User: An asparagine in the middle of this site hydrogen-bonds to the binder's backbone and lies against one of its phenylalanines. The target is Regulatory protein GntR HTH from Thermotogae, possibly a single domain of it, and the design is a 63-residue minibinder.

Target: MSGNQFVDFKKVDKHSGVPAYLQIINQIKAKVIIGQLKKGTQLPPVRELERIFDVNINTILKALERLKIEGLVEAEQGVGYFISGDIDIDRDVVNTVENLVQRLKSKNVDLYTTLALIEEVWNNG

Starting design: NEEDELREFYSALVAELYEKGLEPEEEKIDALTSEEFEKVAKAWKKGGKKNAVKIFKDFLKKR

What do the answers rest on?

Model: Every structure and outcome here is computed, and none has been confirmed by experiment. Each variant is compared with the running best, initially the starting design.

User: Binder L6, in helix 1, grazes target R47, I57 and L61. Verdict on L6Q?

Model: Predicted to be highly detrimental. The binder has no reliable placement on the target. Leucine may help seal a nonpolar patch where a polar amide fits poorly.

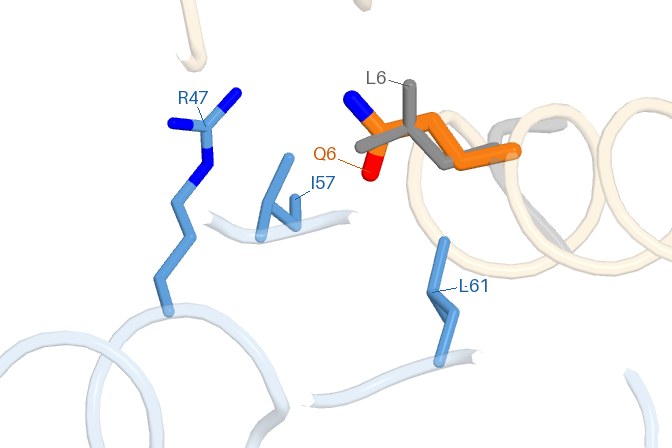
L6Q beside target R47, I57 and L61, with the old side chain gray, the new one orange and target residues blue. In every panel, a dashed line is a polar contact in that particular model; only those that persist from model to model count as bonds in the text.

User: Binder E3, in helix 1, rests on target V46 and hydrogen-bonds to its backbone, while loop residue T33 brushes target N56 and N58. What would you expect E3M/L6D/T33L to do to binding strength?

Model: Probably weaken it greatly. No dependable complex emerges. Losing the hydrogen bond or putting a charge at position 6 could contribute, but the replacements cannot be separated here.

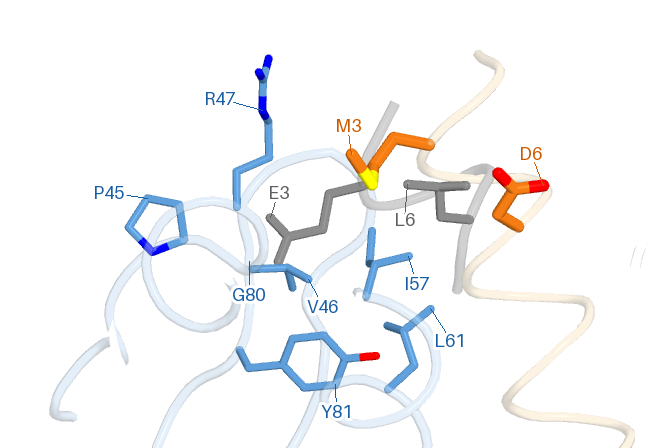
E3M and L6D near target V46, R47, I57 and L61.

User: Also in helix 1, binder D4 contacts target Q77 and hydrogen-bonds to the G78 backbone. Binder R7 lies against target A75 and Y81, near the like-charged K68. Is the interaction likely to be reinforced by E3Y/D4L/R7Y?

Model: No, likely much undermined. The docking is uncertain, perhaps because the acidic side chains that bond to the target's backbone are gone, though R7Y could matter too.

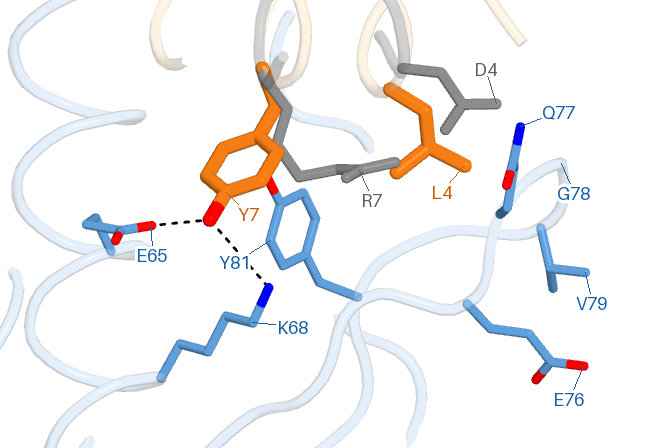
R7Y and D4L near target K68, Q77, G78 and Y81.

User: Binder D30, in helix 2, leans on target K62 and forms a salt bridge with it. Will the target be bound less tightly after D30Q?

Model: No, about equally tightly in the prediction, so the starting design stays. Glutamine still meets target K62 and adds hydrogen bonds to the side chain and backbone of target T59, which may offset the lost salt bridge.

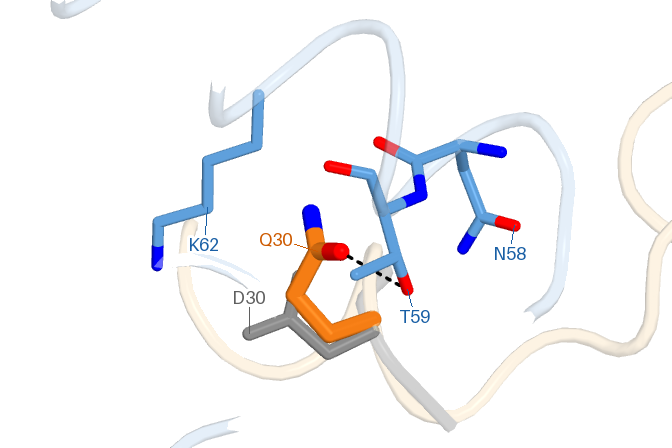
D30Q with target N58, T59 and K62.

User: Binder I29, in helix 2, hydrogen-bonds through its backbone to target N58, that central asparagine. Comment on whether I29H favors or disfavors binding.

Model: It strongly disfavors predicted binding, leaving no trustworthy contacts to describe. Histidine has the same backbone, so the isoleucine side chain presumably helps hold this segment in position.

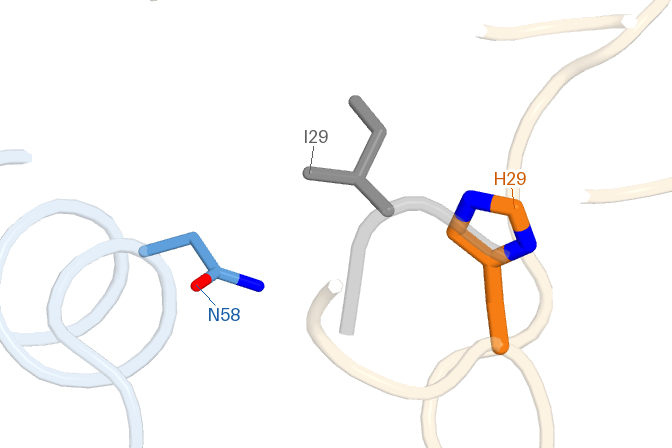
I29H near target N58, with the variant laid onto the earlier design's pose.

User: In helix 1, binder Y10 lies across target L61, K62 and E65, and binder S11 just reaches E65. What is the expected binding outcome of R7M/Y10M/S11H?

Model: Probably much diminished binding, with no settled arrangement of the chains. Methionine may be a poor substitute for tyrosine's broad ring, but this variant does not isolate that change.

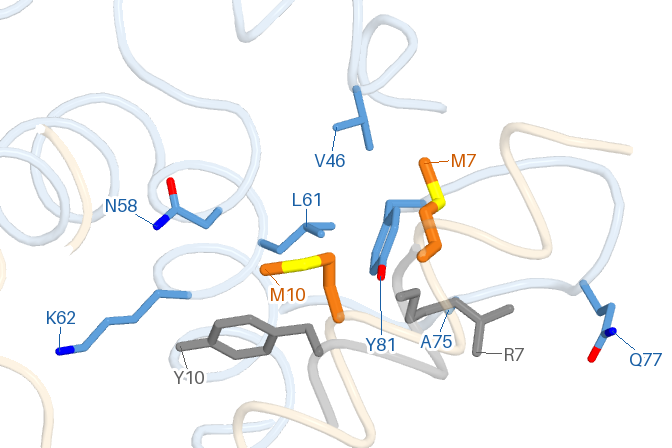
R7M and Y10M near target L61, K62, A75 and Y81.

User: Binder E38, in helix 3, forms a salt bridge with target R47. Verdict on E38F?

Model: Detrimental, as modelled. The binder's position becomes doubtful, plausibly because phenylalanine cannot supply the negative charge that pairs with the arginine.

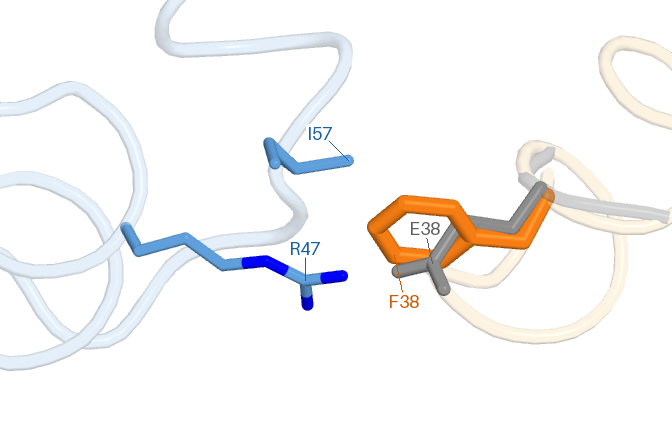
E38F beside target R47 and I57.

User: Back at binder D30, the partner of target K62, what would you expect D30H to do to binding, if anything?

Model: Probably weaken it. Its new contacts cannot be assigned reliably. Since glutamine is tolerated, lost charge alone is an unlikely cause, and the stiffer ring may be unable to make compensating hydrogen bonds.

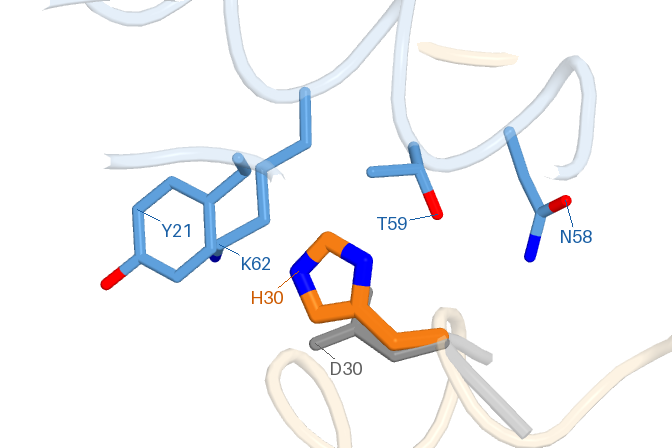
D30H with target Y21, N58, T59 and K62.

User: E3H/R7L/Y10D replaces binder residues that touch target V46, Y81 and L61, among others. Is the interaction likely to be reinforced?

Model: No, likely severely undermined, with no convincing bound structure. Aspartate at position 10 removes the ring and may repel target E65, although any of these replacements could be responsible.

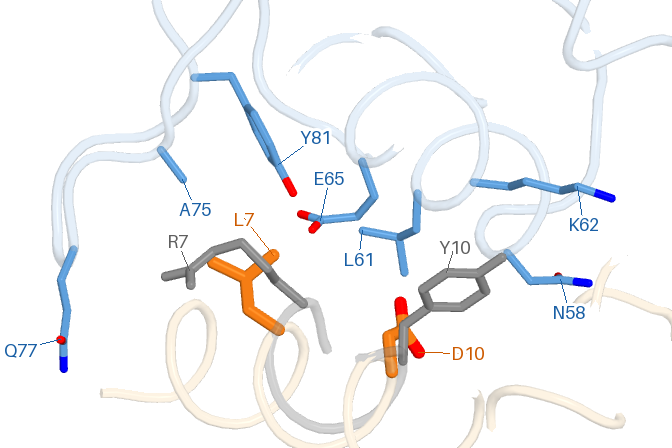
R7L and Y10D near target L61, E65 and Y81, with the variant laid onto the earlier design's pose.

User: Binder S34, in helix 3, nestles against target I57 and hydrogen-bonds to its backbone and to target E50. Will the target be bound less tightly after S34R?

Model: Yes, far less tightly, by prediction. The binder finds no clear seat. Arginine could in principle pair with target E50, but it is probably too large for the space serine occupies.

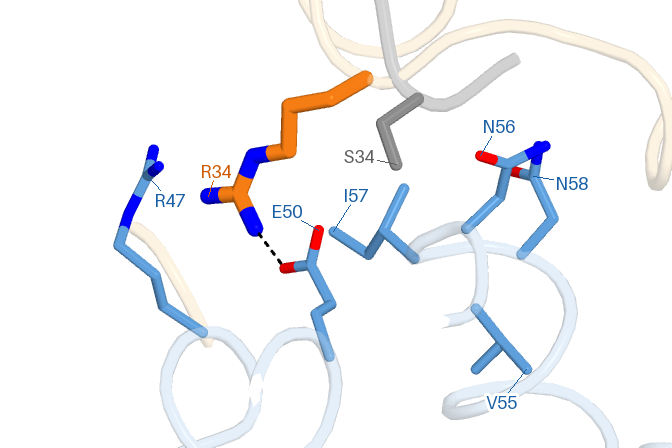
S34R among target E50, N56, I57 and N58.

User: Binder T33 makes only light contact with target N56 and N58. Comment on whether T33L alone favors or disfavors binding.

Model: It heavily disfavors computed binding, and the complex is poorly defined. Such light contact does not explain the loss. Threonine may cap helix 3 and shape the loop that meets the target.

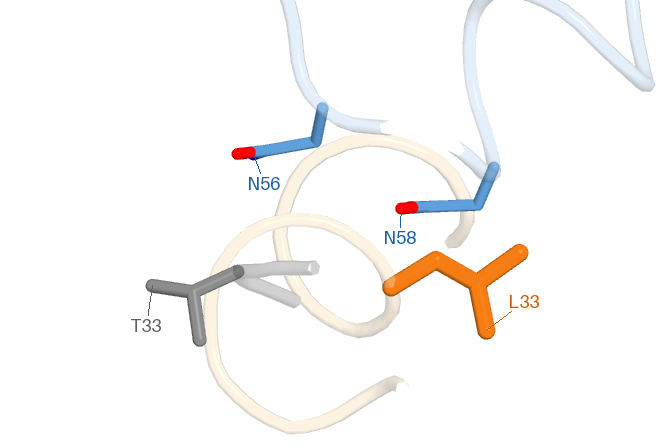
T33L near target N56 and N58, with the variant laid onto the earlier design's pose.

User: Binder R7 touches target A75 and Y81, while binder D30 and E38 pair with target K62 and R47. What is the expected binding outcome of R7L/D30Y/E38W?

Model: Probably greatly diminished binding, without a credible docking. Trading salt bridges for bulky rings is a plausible cause, though each replacement's share is unknown.

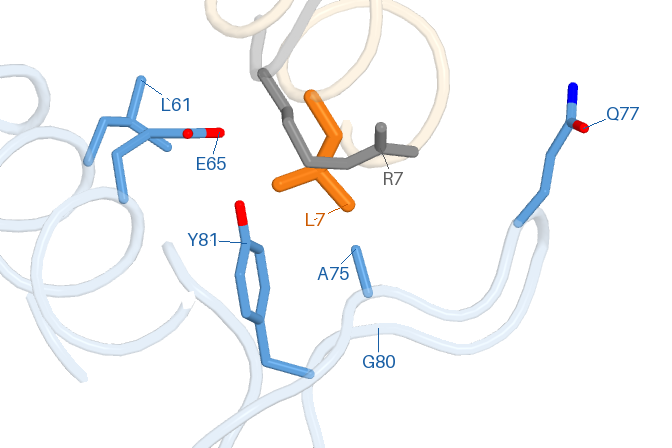
R7L near target L61, A75 and Y81.

User: Binder K20, in helix 1, has no consistent contact with the target. Verdict on K20Q?

Model: Predicted to be highly beneficial, and this variant becomes the running best. Q20 makes no lasting contact either. Elsewhere, binder E27 gains a backbone hydrogen bond to target K62 and a salt bridge with target R66, and binder D30 settles against target T59. The effect seems indirect, perhaps through the binder's charge or the seating of helix 2.

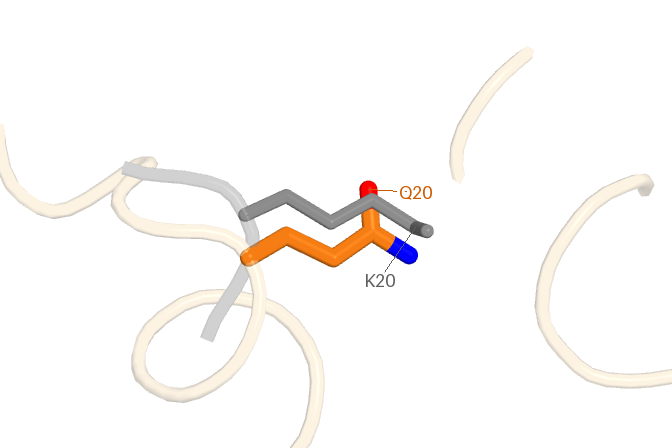
K20Q, with no target residue close enough to be drawn.

User: With K20Q carried forward, what would you expect from L6Q, replacing the leucine that skims target R47, I57 and L61?

Model: Probably much weaker binding. The placement is again unreliable, suggesting that the need for a nonpolar side chain persists in this background.

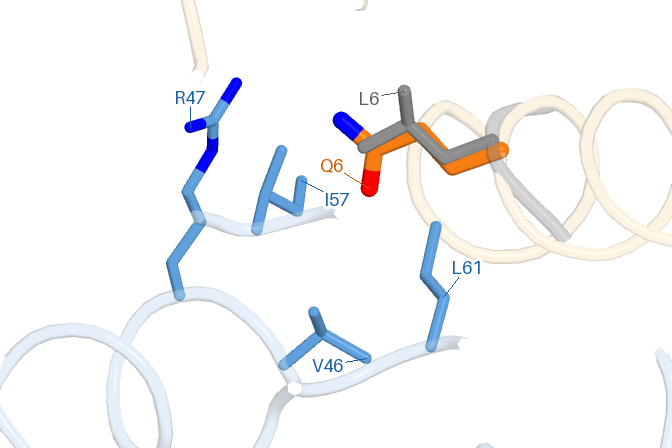
L6Q beside target V46, R47, I57 and L61.

User: The binder's own P24, G47 and K62, in helices 2, 3 and 4, lack persistent target contacts. Is the interaction likely to be reinforced by P24H/G47A/K62A?

Model: Yes, likely reinforced, making this the running best. None of the new residues steadily touches the target. The contacts gained with K20Q disappear, and binder R7 is again near the like-charged target K68, so the contacts do not explain the gain. Alanine might stabilize the helices, but no single replacement can take the credit.

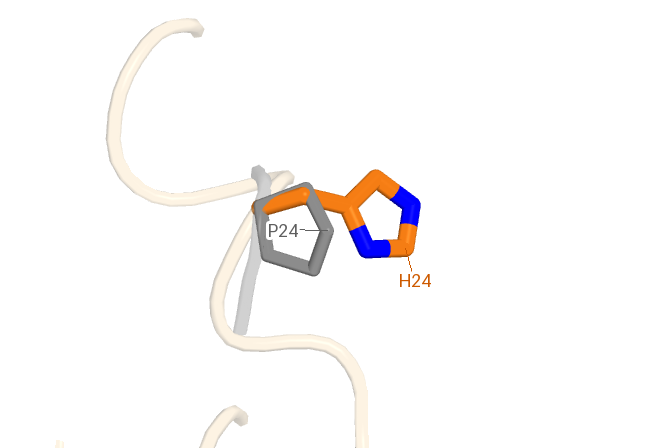
P24H, with no target residue near enough to be shown.

User: In this running best, binder S34 also hydrogen-bonds through its backbone to target N56. Binder D4 meets target Q77 and G78, and binder L6 lies by target I57. Will the target be bound less tightly after D4Q/L6S/S34K?

Model: Yes, it is expected to be bound far less tightly, with no well-defined interface. A polar residue at 6 and a long one at 34 both echo earlier losses, while the effect of D4Q is unresolved.

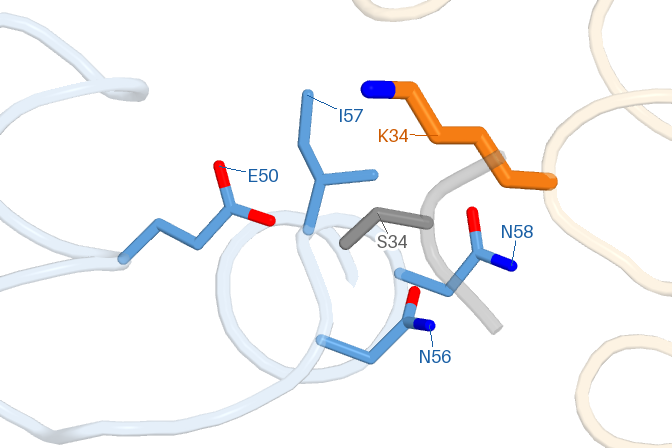
S34K among target E50, N56, I57 and N58.

User: Which design is best overall?

Model: The one carrying K20Q/P24H/G47A/K62A. Its predicted binding is far better than the starting design's, and its interface is modelled with confidence.

Final design: NEEDELREFYSALVAELYEQGLEHEEEKIDALTSEEFEKVAKAWKKAGKKNAVKIFKDFLKAR

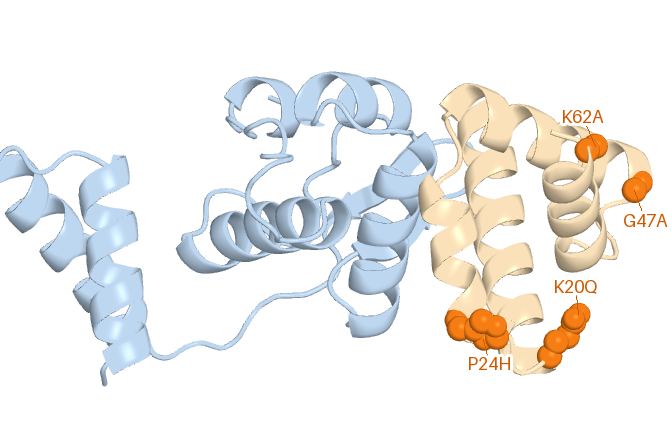
The whole final complex, with the target pale blue, the binder pale orange and side chains that differ from the start as orange spheres.

User: What does this target want from a binder?

Model: The predictions favor a close fit around target N56, I57 and N58. The backbone of binder I29 and L32 hydrogen-bonds there, and small, polar S34 bonds to target E50 and the I57 backbone. Isoleucine at 29 and threonine at 33 appear to support that shape. Nearby, binder Y10 and F37 provide aromatic cover for target L61, and leucine is preferred at 6 despite its slight contact.

Acidic side chains surround this center. Binder E2 and E38 pair with target R47, E26 with target R66, and D30 with target K62, although glutamine also serves at 30. Binder E3 and D4 bond to the target's backbone and R7 rests on target A75 and Y81, but these, like Y10, change only in combinations, so their individual importance is uncertain.

The predictions disfavor polar residues at 6, long basic ones at 34, histidine at 29 or 30, leucine at 33 and phenylalanine at 38. They favor preserving the contact face and seeking gains at positions away from it.